# Sequential Mutation of an Antibody Fv against a RelE/StbE-Family Toxin

The target is the type II toxin-antitoxin system mRNA interferase toxin of the RelE/StbE family from *Methanobacterium*.

Target sequence: MTFFLDVSDEAKHRLRKLKKKDPELTKRILKKFDLIIKNPYHYEVLKGDLHDARKAPVGDKYRIIFDIHEDEKSVIILLFGHRKDIYTKNELFKAFQKSKKRR

Starting antibody Fv, each chain numbered sequentially from its first residue: VH: EVQLVESGGGLVQPGGSLRLSCAASGYFLFWLLVHWVRQAPGKGLEWVGYNNFLNGETNYNEKFKGRFTISSDKSKNTAYLQMNSLRAEDTAVYYCSRYDILERKYYWGQGTLVTVSS VL: DIQMTQSPSSLSASVGDRVTITCRASQAIFKHLAWYQQKPGKAPKLLIYSASNLNTGVPSRFSGSGSGTDFTLTISSLQPEDFATYYCQEESIDSLTFGQGTKVEIK

Here is the predicted structure of the unmutated complex.
């Protein structure tokens, strides 16, 4: 039932930086990755340019955006960031386009 | 340099106990789980089980339930394999292994030998 | 539980031969399979991950293919240092399942 976990290049870059700056937030994000891969369809589907991608909260302020590849039983973590600005980041749309092409 | 280092192996009598350690050093982003895998002389690789550093969740190969306990200490970035009621067939090299989510591959230690003999 | 079955259990080959080892999963694992090489007294060394990606420092004579349930490791021209035991491993994030191994011996 657990999905395989993959992380976009854009999200990897952020994780490398965050691990150094804020280890506690990194642990919270990894906890949420674990919950996501165990039940990815639980989380809200996005609309518009991010159609079919999903979002998961990390506390009040942060969001993880991910895609599901049913063919590979994989969750692709696209990006994470503050809820007020993540949906406008070019990194997110770039990661999503790459994810869609890999389907 | 990123390394996983197992320690605590040695010679022990049947019925005895031994605790193995797996410490990580260097900078990397491991997934939450630490796995233990063993290999008896001349045999294949056999999964023992895992412990989740975040929530303490464990899962064991049914063969080892009741005798082996896997645990971890987040503050030391160290996992443990407690082995009780040891038998001759438990003689093996014991490895720890962890998944690096950035590189998408497992890292392995060099192993620690446990010999169970009278 | 996923079972991994390797074939053959052993084989004899000469330097320069093309060697093929197969691995079959009892249920779909898509492309989530790794290949390892192990020499006596040493820890397993990762060769291939995600079915076909060559690990850093592994010679290009090694290649992997397959998806779903059927996977193949190929050594295009066997070298003296390639005589070893090879294992496939299912790459589930929450369990490690290995094939029983394939010993490649000098003919």
């Amino acid at each position: 039932m657990t999905f395989f976990l993959d992380v976009s290049d854009e999200a990897k870059h952020r994780l490398r930086k965050l691990k150094k700056k804020d280890p506690e937030l990194t642990k919270r994000i990894l906890k949420k990755f674990d919950l996501i891969i165990k039940n990815p369809y639980h989380y809200e589907v996005l609309k518009g340019d991010l159609h079919d991608a999903r979002k998961a909260p990390v506390g009040d302020k942060y969001r993880i955006i991910f895609d599901i590849h049913e063919d590979e039983k994989s969750v692709i973590i696209l990006l994470f960031g503050h809820r007020k600005d993540i949906y406008t980041k070019n990194e997110l749309f770039k990661a999503f386009q790459k994810s869609k092409k890999r389907r | 340099e990123v390394q996983l280092v197992e320690s605590g192996g040695g010679l022990v009598q049947p019925g005895g106990s031994l605790r193995l350690s797996c410490a990580a050093s260097g900078y990397f982003l491991f997934w939450l789980l630490v796995h233990w895998v063993r290999q008896a002389p001349g045999k294949g690789l056999e999964w023992v089980g895992y412990n989740n550093f975040l929530n303490g969740e464990t899962n064991y190969n049914e063969k080892f339930k009741g005798r082996f306990t896997i645990s971890s200490d987040k503050s030391k970035n160290t996992a443990y394999l407690q082995m009780n009621s040891l038998r001759a067939e438990d003689t093996a090299v014991y490895y720890c292994s962890r998944y690096d989510i950035l590189e998408r591959k497992y890292y392995w230690g060099q192993g620690t030998l446990v010999t169970v003999s009278s | 539980d996923i079972q991994m079955t390797q074939s053959p259990s052993s084989l004899s080959a000469s330097v320069g031969d093309r060697v093929t080892i197969t691995c079959r999963a009892s249920q779909a694992i898509f492309k989530h399979l790794a290949w390892y090489q192990q020499k006596p007294g040493k820890a397993p060394k990762l060769l291939i991950y995600s079915a076909s990606n060559l690990n850093t420092g592994v010679p290009s004579r090694f290649s992997g293919s397959g998806s779903g349930t059927d996977f193949t490791l190929t050594i295009s021209s066997l070298q003296p240092e390639d005589f070893a035991t090879y294992y496939c491993q299912e790459e589930s994030i929450d369990s490690l399942t290995f094939g029983q191994g394939t010993k490649v011996e000098i003919k």

The structures and the effects on binding described here are all computed, not measured: each effect reflects how favorably a structure prediction model rated the interface.

## Light Phe30Trp with light Glu90Val

The first variant combined Phe30Trp in CDR-L1 with Glu90Val in CDR-L3, both in the light chain. It was predicted to be tolerated, with affinity about level with the template, which was therefore retained. Light Phe30 had packed on target Asp71, Glu72 and Lys73; Trp30 kept the last two. Position 90 had no steady target contact before or after. One large aromatic side chain probably substitutes acceptably for another here.

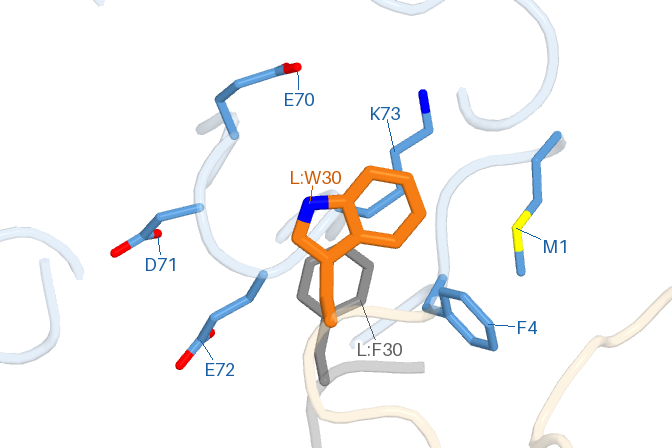
Light Phe30Trp near target Phe4, Asp71, Glu72 and Lys73, with the old side chain in gray, the new one in orange and the target's residues in blue. Only one of the repeated predictions is pictured each time, with dashes for its possible hydrogen bonds; some don't hold up in repeat predictions, and the text doesn't count them.

## Heavy Phe30Arg with light Phe30Met

This variant joined Phe30Arg in CDR-H1 of the heavy chain to Phe30Met in CDR-L1 of the light chain. The pair was predicted to weaken binding, and the template stayed as it was. Heavy Phe30 had only grazed target Leu30, whereas light Phe30 had packed on Asp71, Glu72 and Lys73. Neither replacement could be placed with confidence, so the contacts do not settle the cause. Arginine may be a poor match for a surface rich in lysine and arginine.

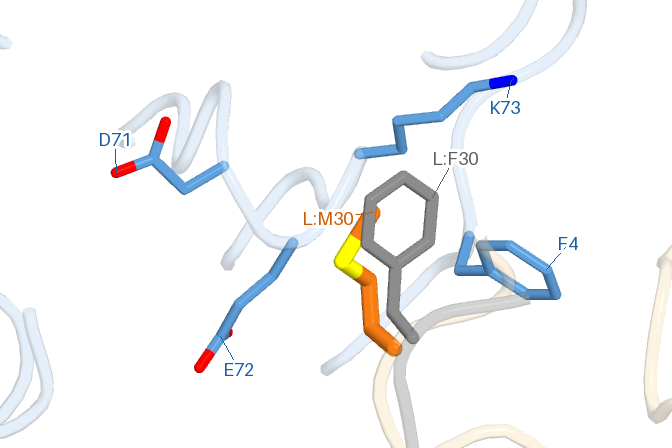
Light Phe30Met near target Phe4, Asp71, Glu72 and Lys73.

## Heavy Phe28Ala with light Asp94Thr

Phe28Ala in CDR-H1 was combined with Asp94Thr in CDR-L3. The variant scored below the template in predicted affinity and was not carried forward. Light Asp94 had packed on target Thr2 and hydrogen-bonded to it; Thr94 made only slight contact with the same residue. Heavy position 28 lay at the edge of target Lys19 in both cases. Loss of the hydrogen bond may account for part of the decrease.

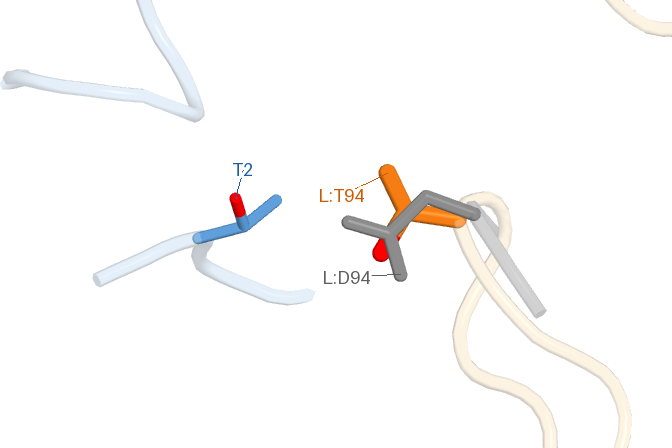
Light Asp94Thr beside target Thr2.

## Heavy Glu57Tyr with light Phe30His

Here Glu57Tyr in CDR-H2 accompanied Phe30His in CDR-L1. Predicted affinity decreased, leaving the template unchanged. Heavy Glu57 had formed a salt bridge with target Lys38, and Tyr57 had no steady contact. Light His30 exchanged the packing of Phe30 on Asp71, Glu72 and Lys73 for packing and hydrogen bonds with Glu72 and Arg102, while light His32 lost its hydrogen bond to the backbone of Glu72. The uncharged tyrosine could not replace the salt bridge, a likely contributor to the decrease.

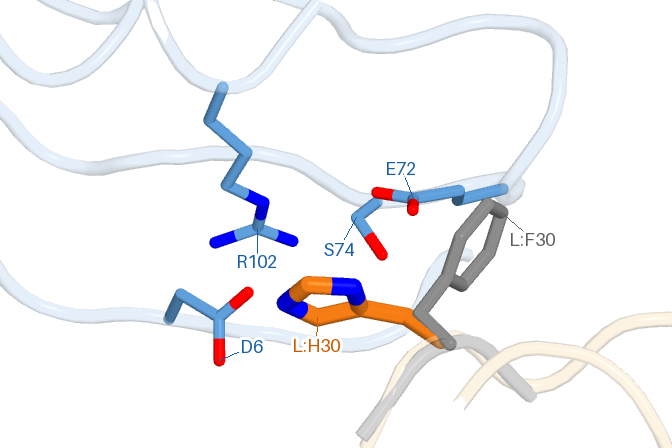
Light Phe30His near target Asp6, Glu72, Ser74 and Arg102, with the old binder laid onto the new pose.

## Light Ile29Tyr with light Ile93Val

Two light-chain mutations, Ile29Tyr in CDR-L1 and Ile93Val in CDR-L3, were tested together. They were predicted to be damaging as a pair, and the template was kept. Residue 29 brushed against target Phe4 with either side chain. Ile93 had packed on target Leu5, but Val93 packed on Thr2 instead. Nearby, light Phe30 lost Lys73, although heavy Asn55 gained a hydrogen bond to Asp34. The smaller valine perhaps filled the space beside Leu5 less well.

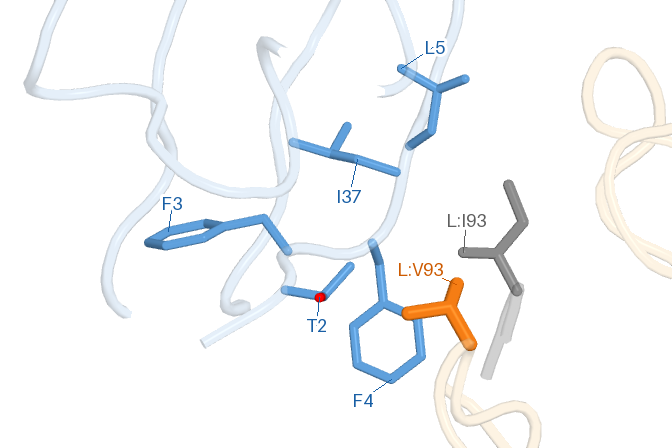
Light Ile93Val near target Thr2, Phe3, Phe4, Leu5 and Ile37.

## Heavy Tyr27Pro with light Ser92Asp

The next variant carried Tyr27Pro in CDR-H1 and Ser92Asp in CDR-L3. It was expected to hurt binding, so neither mutation was retained. The side chain of heavy Tyr27 had hydrogen-bonded to the backbone of target Arg16 and packed on Lys19 and Lys20; Pro27 made no steady contact. Light Ser92 had lightly touched Phe4, and that contact also disappeared. Proline has neither the ring nor the hydroxyl of tyrosine, which plausibly explains the losses at position 27.

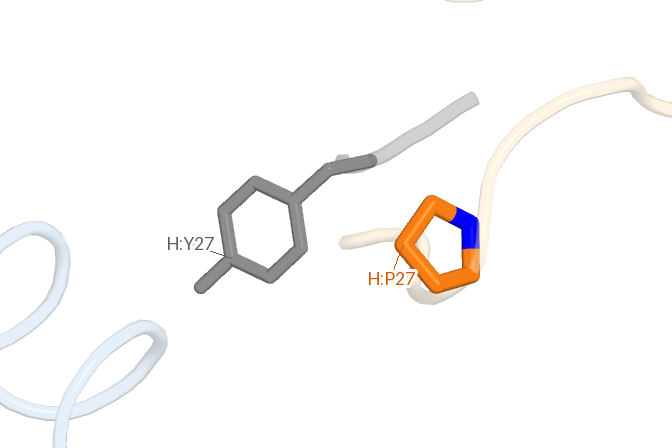
Heavy Tyr27Pro, with the old binder laid onto the new pose and no target residue close enough to be drawn.

## Heavy Leu29Ala with light Glu91Asp

Leu29Ala in CDR-H1 was paired with Glu91Asp in CDR-L3. Binding was predicted to weaken, and the template remained in place. Heavy Leu29 had packed on target Leu15, while Ala29 reached only the margin of Lys19. Light residue 91 skimmed Phe4 in both forms. Heavy Phe30 took up packing on Leu15 and heavy Asn55 gained a hydrogen bond to Asp34, evidently without full compensation. The shorter alanine probably left too little nonpolar contact with Leu15.

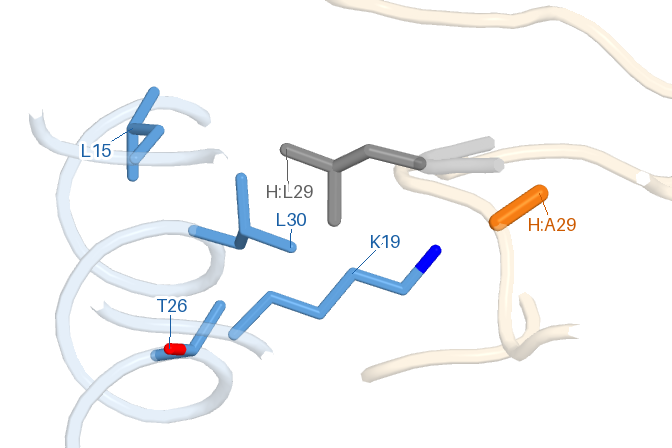
Heavy Leu29Ala near target Leu15, Lys19, Thr26 and Leu30.

## Heavy Leu32Met with light Phe30Leu

This variant contained Leu32Met in CDR-H1 and Phe30Leu in CDR-L1. It scored below the template in predicted binding and was set aside. Heavy Met32 kept the packing on target Asp34 but lost Leu30. Light Leu30 kept Glu72 but lost Asp71 and Lys73, and light His32 lost its hydrogen bond to the backbone of Glu72. Leucine is smaller than phenylalanine and lacks its ring, which may explain the reduced contact at light position 30.

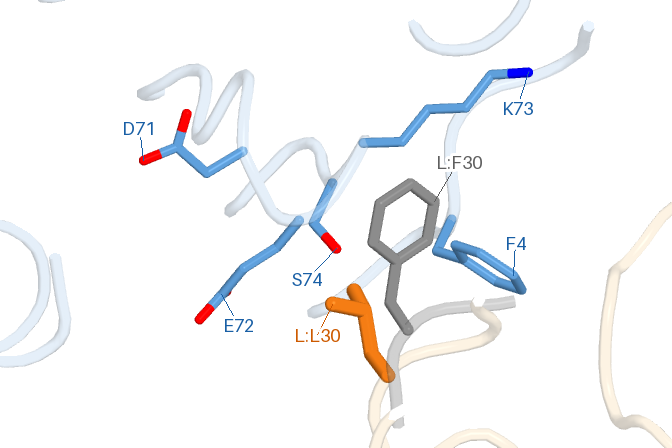
Light Phe30Leu near target Phe4, Asp71, Glu72, Lys73 and Ser74.

## Heavy Phe30Arg with heavy Leu102Ile

Phe30Arg in CDR-H1 was tested again, now with Leu102Ile in CDR-H3. The combination was predicted to be damaging, and the template did not change. Heavy Leu102 had made a hydrogen bond from its backbone to target Lys12 and packed on Lys12 and Arg16. Ile102 packed on Lys12 and Leu15, without the hydrogen bond. Arg30 found no steady contact. The lost backbone hydrogen bond may matter more than the change in packing.

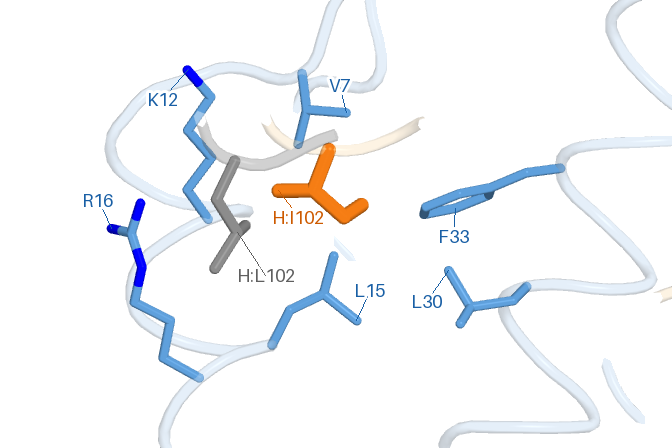
Heavy Leu102Ile near target Val7, Lys12, Leu15, Arg16, Leu30 and Phe33.

## Light Ile29Val with light Ile93Leu

Both light-chain positions 29 and 93 were revisited, with Ile29Val in CDR-L1 and Ile93Leu in CDR-L3. Predicted affinity increased, and both mutations entered the template. Val29 gave up the marginal contact of Ile29 with target Phe4. Ile93 had packed on Leu5, whereas Leu93 made lighter contact with Phe3, Leu5 and Ile37. Leucine suits this nonpolar group chemically, but the contacts alone do not clearly explain the gain.

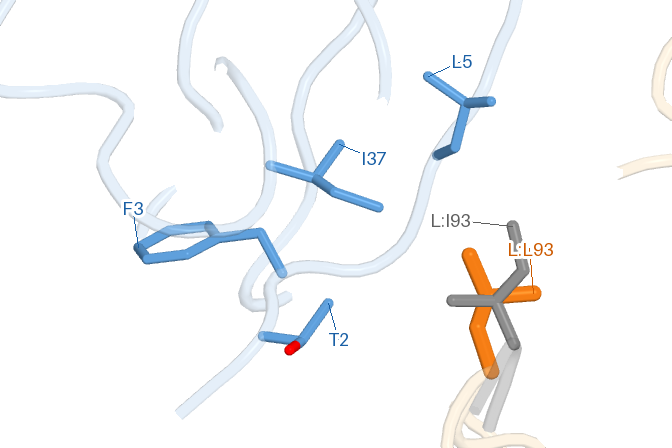
Light Ile93Leu near target Thr2, Phe3, Leu5 and Ile37.

## Heavy Phe28Tyr with light Glu91Lys and light Leu93Arg

Three mutations were made on the new template: Phe28Tyr in CDR-H1, and Glu91Lys and Leu93Arg in CDR-L3. Together they were predicted to weaken binding, and none was carried forward. Light Arg93 packed on target Thr2 and Ile37 and formed a salt bridge with Asp34, seemingly more than Leu93 had offered. Heavy Tyr28 lost the slight contact with Lys19, and light Lys91 still only grazed Phe4. Placing a charge among nonpolar residues may have cost more than the salt bridge returned.

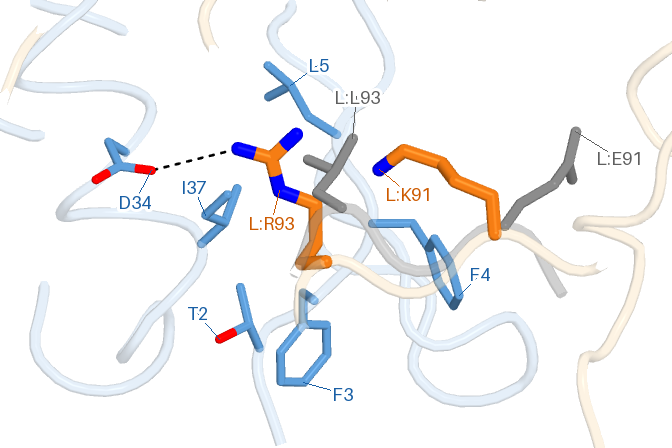
Light Leu93Arg and light Glu91Lys near target Thr2, Phe3, Phe4, Leu5, Asp34 and Ile37.

## Heavy Phe28Leu with heavy Leu33Tyr

Phe28Leu and Leu33Tyr both lie in CDR-H1. The pair was predicted to be advantageous, and both joined the template. Heavy Leu33 had no steady contact; Tyr33 hydrogen-bonded to target Asp34. Leu28, like Phe28, only skirted Lys19. Heavy Leu29 also gained packing on Lys19 and light Phe30 on Phe4, although heavy Ile101 lost Leu5 and light His32 lost its hydrogen bond to the backbone of Glu72. The polar hydroxyl of tyrosine, well suited to an acidic partner, is a plausible source of the improvement.

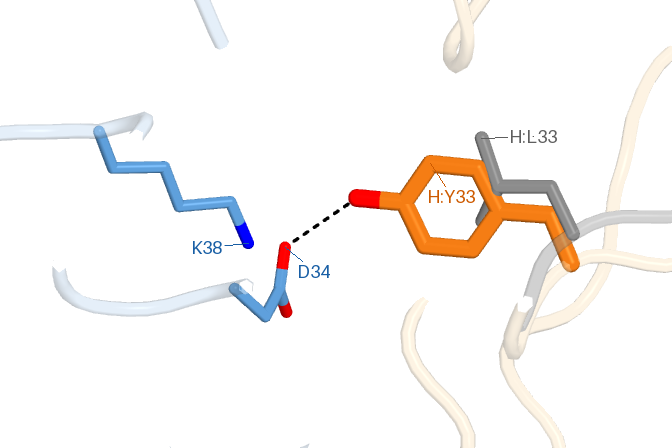
Heavy Leu33Tyr near target Asp34 and Lys38.

## Heavy Leu102Tyr with light Phe30Val

Leu102Tyr in CDR-H3 was combined with Phe30Val in CDR-L1. Predicted affinity fell by a large margin, and the template was kept. Heavy Tyr102 retained the backbone hydrogen bond to target Lys12 and packing on Leu15 and Arg16, but no longer packed on Lys12. Light Val30 held only Glu72, having lost Phe4, Asp71 and Lys73. Elsewhere, heavy Leu29 lost Leu15, and heavy Leu32 lost Leu30 and Asp34. The bulkier tyrosine may have disturbed its neighbors, while valine offered less surface for packing.

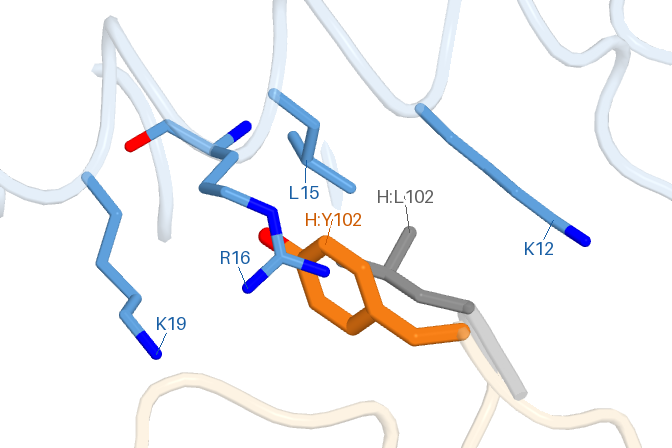
Heavy Leu102Tyr near target Lys12, Leu15, Arg16 and Lys19.

## Heavy Ile101Met with light His32Phe

This variant paired Ile101Met in CDR-H3 with His32Phe in CDR-L1. It scored far below the template in predicted binding, so both mutations were dropped. The altered residues did not lose contact overall: heavy Met101 exchanged target Leu30 for Leu5 and Phe33, and light Phe32 packed on Ser74 as well as Phe4. However, heavy Leu29 lost Leu15, and heavy Leu102 lost its backbone hydrogen bond to Lys12. Those indirect losses may be responsible, since the contacts at the mutated positions do not explain the result.

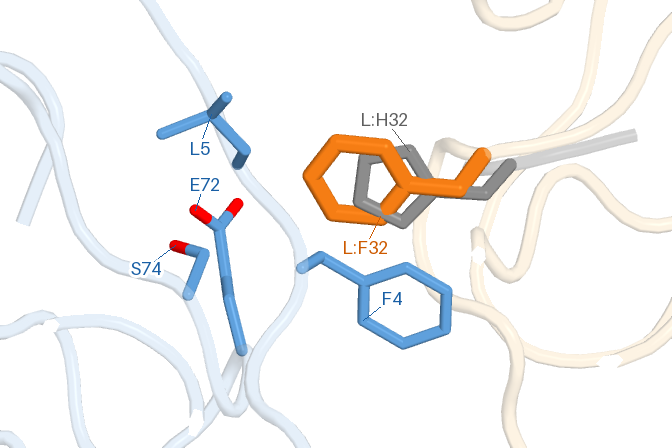
Light His32Phe near target Phe4, Leu5, Glu72 and Ser74.

## Heavy Trp31Phe, Leu32Pro and Arg104Gly

Three heavy-chain mutations were combined: Trp31Phe and Leu32Pro in CDR-H1, and Arg104Gly in CDR-H3. They were predicted to strengthen binding, and all three were carried forward. Phe31 kept packing on target Leu5 and Asp34 and gained Ile37, but lost Leu30 and Phe33. Pro32 kept Leu30 and lost Asp34, while heavy Leu54 gained Leu30. Gly104 gave up a salt bridge with Asp6, but also removed a positive charge close to Lys12. Relief of that repulsion may have helped, although the three effects cannot be separated.

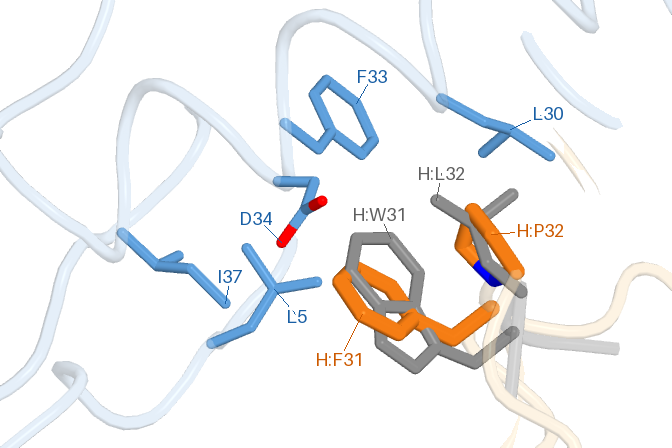
Heavy Trp31Phe and Leu32Pro near target Leu5, Leu30, Phe33, Asp34 and Ile37.

## The resulting design

This last variant was the best overall, with predicted affinity far above that of the starting Fv and a confidently modelled interface.

Final antibody Fv: VH: EVQLVESGGGLVQPGGSLRLSCAASGYLLFFPYVHWVRQAPGKGLEWVGYNNFLNGETNYNEKFKGRFTISSDKSKNTAYLQMNSLRAEDTAVYYCSRYDILEGKYYWGQGTLVTVSS VL: DIQMTQSPSSLSASVGDRVTITCRASQAVFKHLAWYQQKPGKAPKLLIYSASNLNTGVPSRFSGSGSGTDFTLTISSLQPEDFATYYCQEESLDSLTFGQGTKVEIK

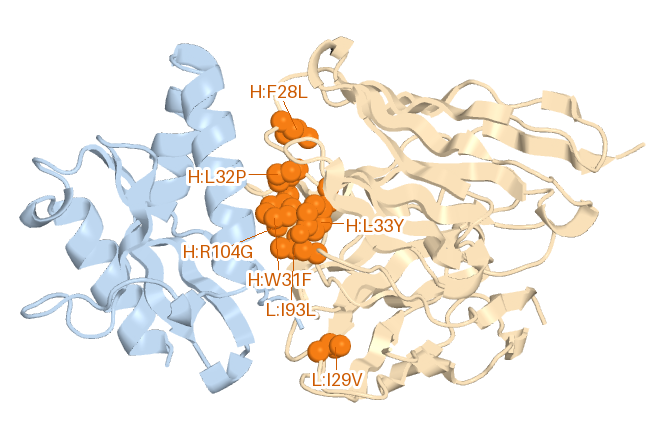
The whole final complex, with the target in pale blue, the binder in pale orange and the side chains that differ from the start as orange spheres.

## What this target wants from a binder

The predictions favor a heavy chain that covers the nonpolar patches between the target's basic residues. Leucine at heavy 29 packed on Leu15, and alanine there accompanied weaker predicted binding. Phenylalanine at 31 and proline at 32 belonged to the best design, but were never tested apart. Leucine at 102 scored above isoleucine and tyrosine in the combinations tried, and its backbone hydrogen bond to Lys12 appears worth preserving.

Polar groups are favored where they meet a definite partner: tyrosine at heavy 33 for Asp34, glutamate at heavy 57 for Lys38, and aspartate at light 94 for Thr2. In the light chain, position 30 favors a large aromatic side chain. Phenylalanine and tryptophan were comparable, while variants with methionine, histidine, leucine or valine all scored lower, though always alongside a second mutation. Position 93 favors leucine, with the same reservation.

The predictions advise against arginine at heavy 30, which accompanied weaker binding with two different partners, and against arginine at light 93, despite its salt bridge. They also suggest caution in changing heavy Ile101 and light His32, whose joint replacement was strongly unfavorable for reasons the local contacts do not reveal.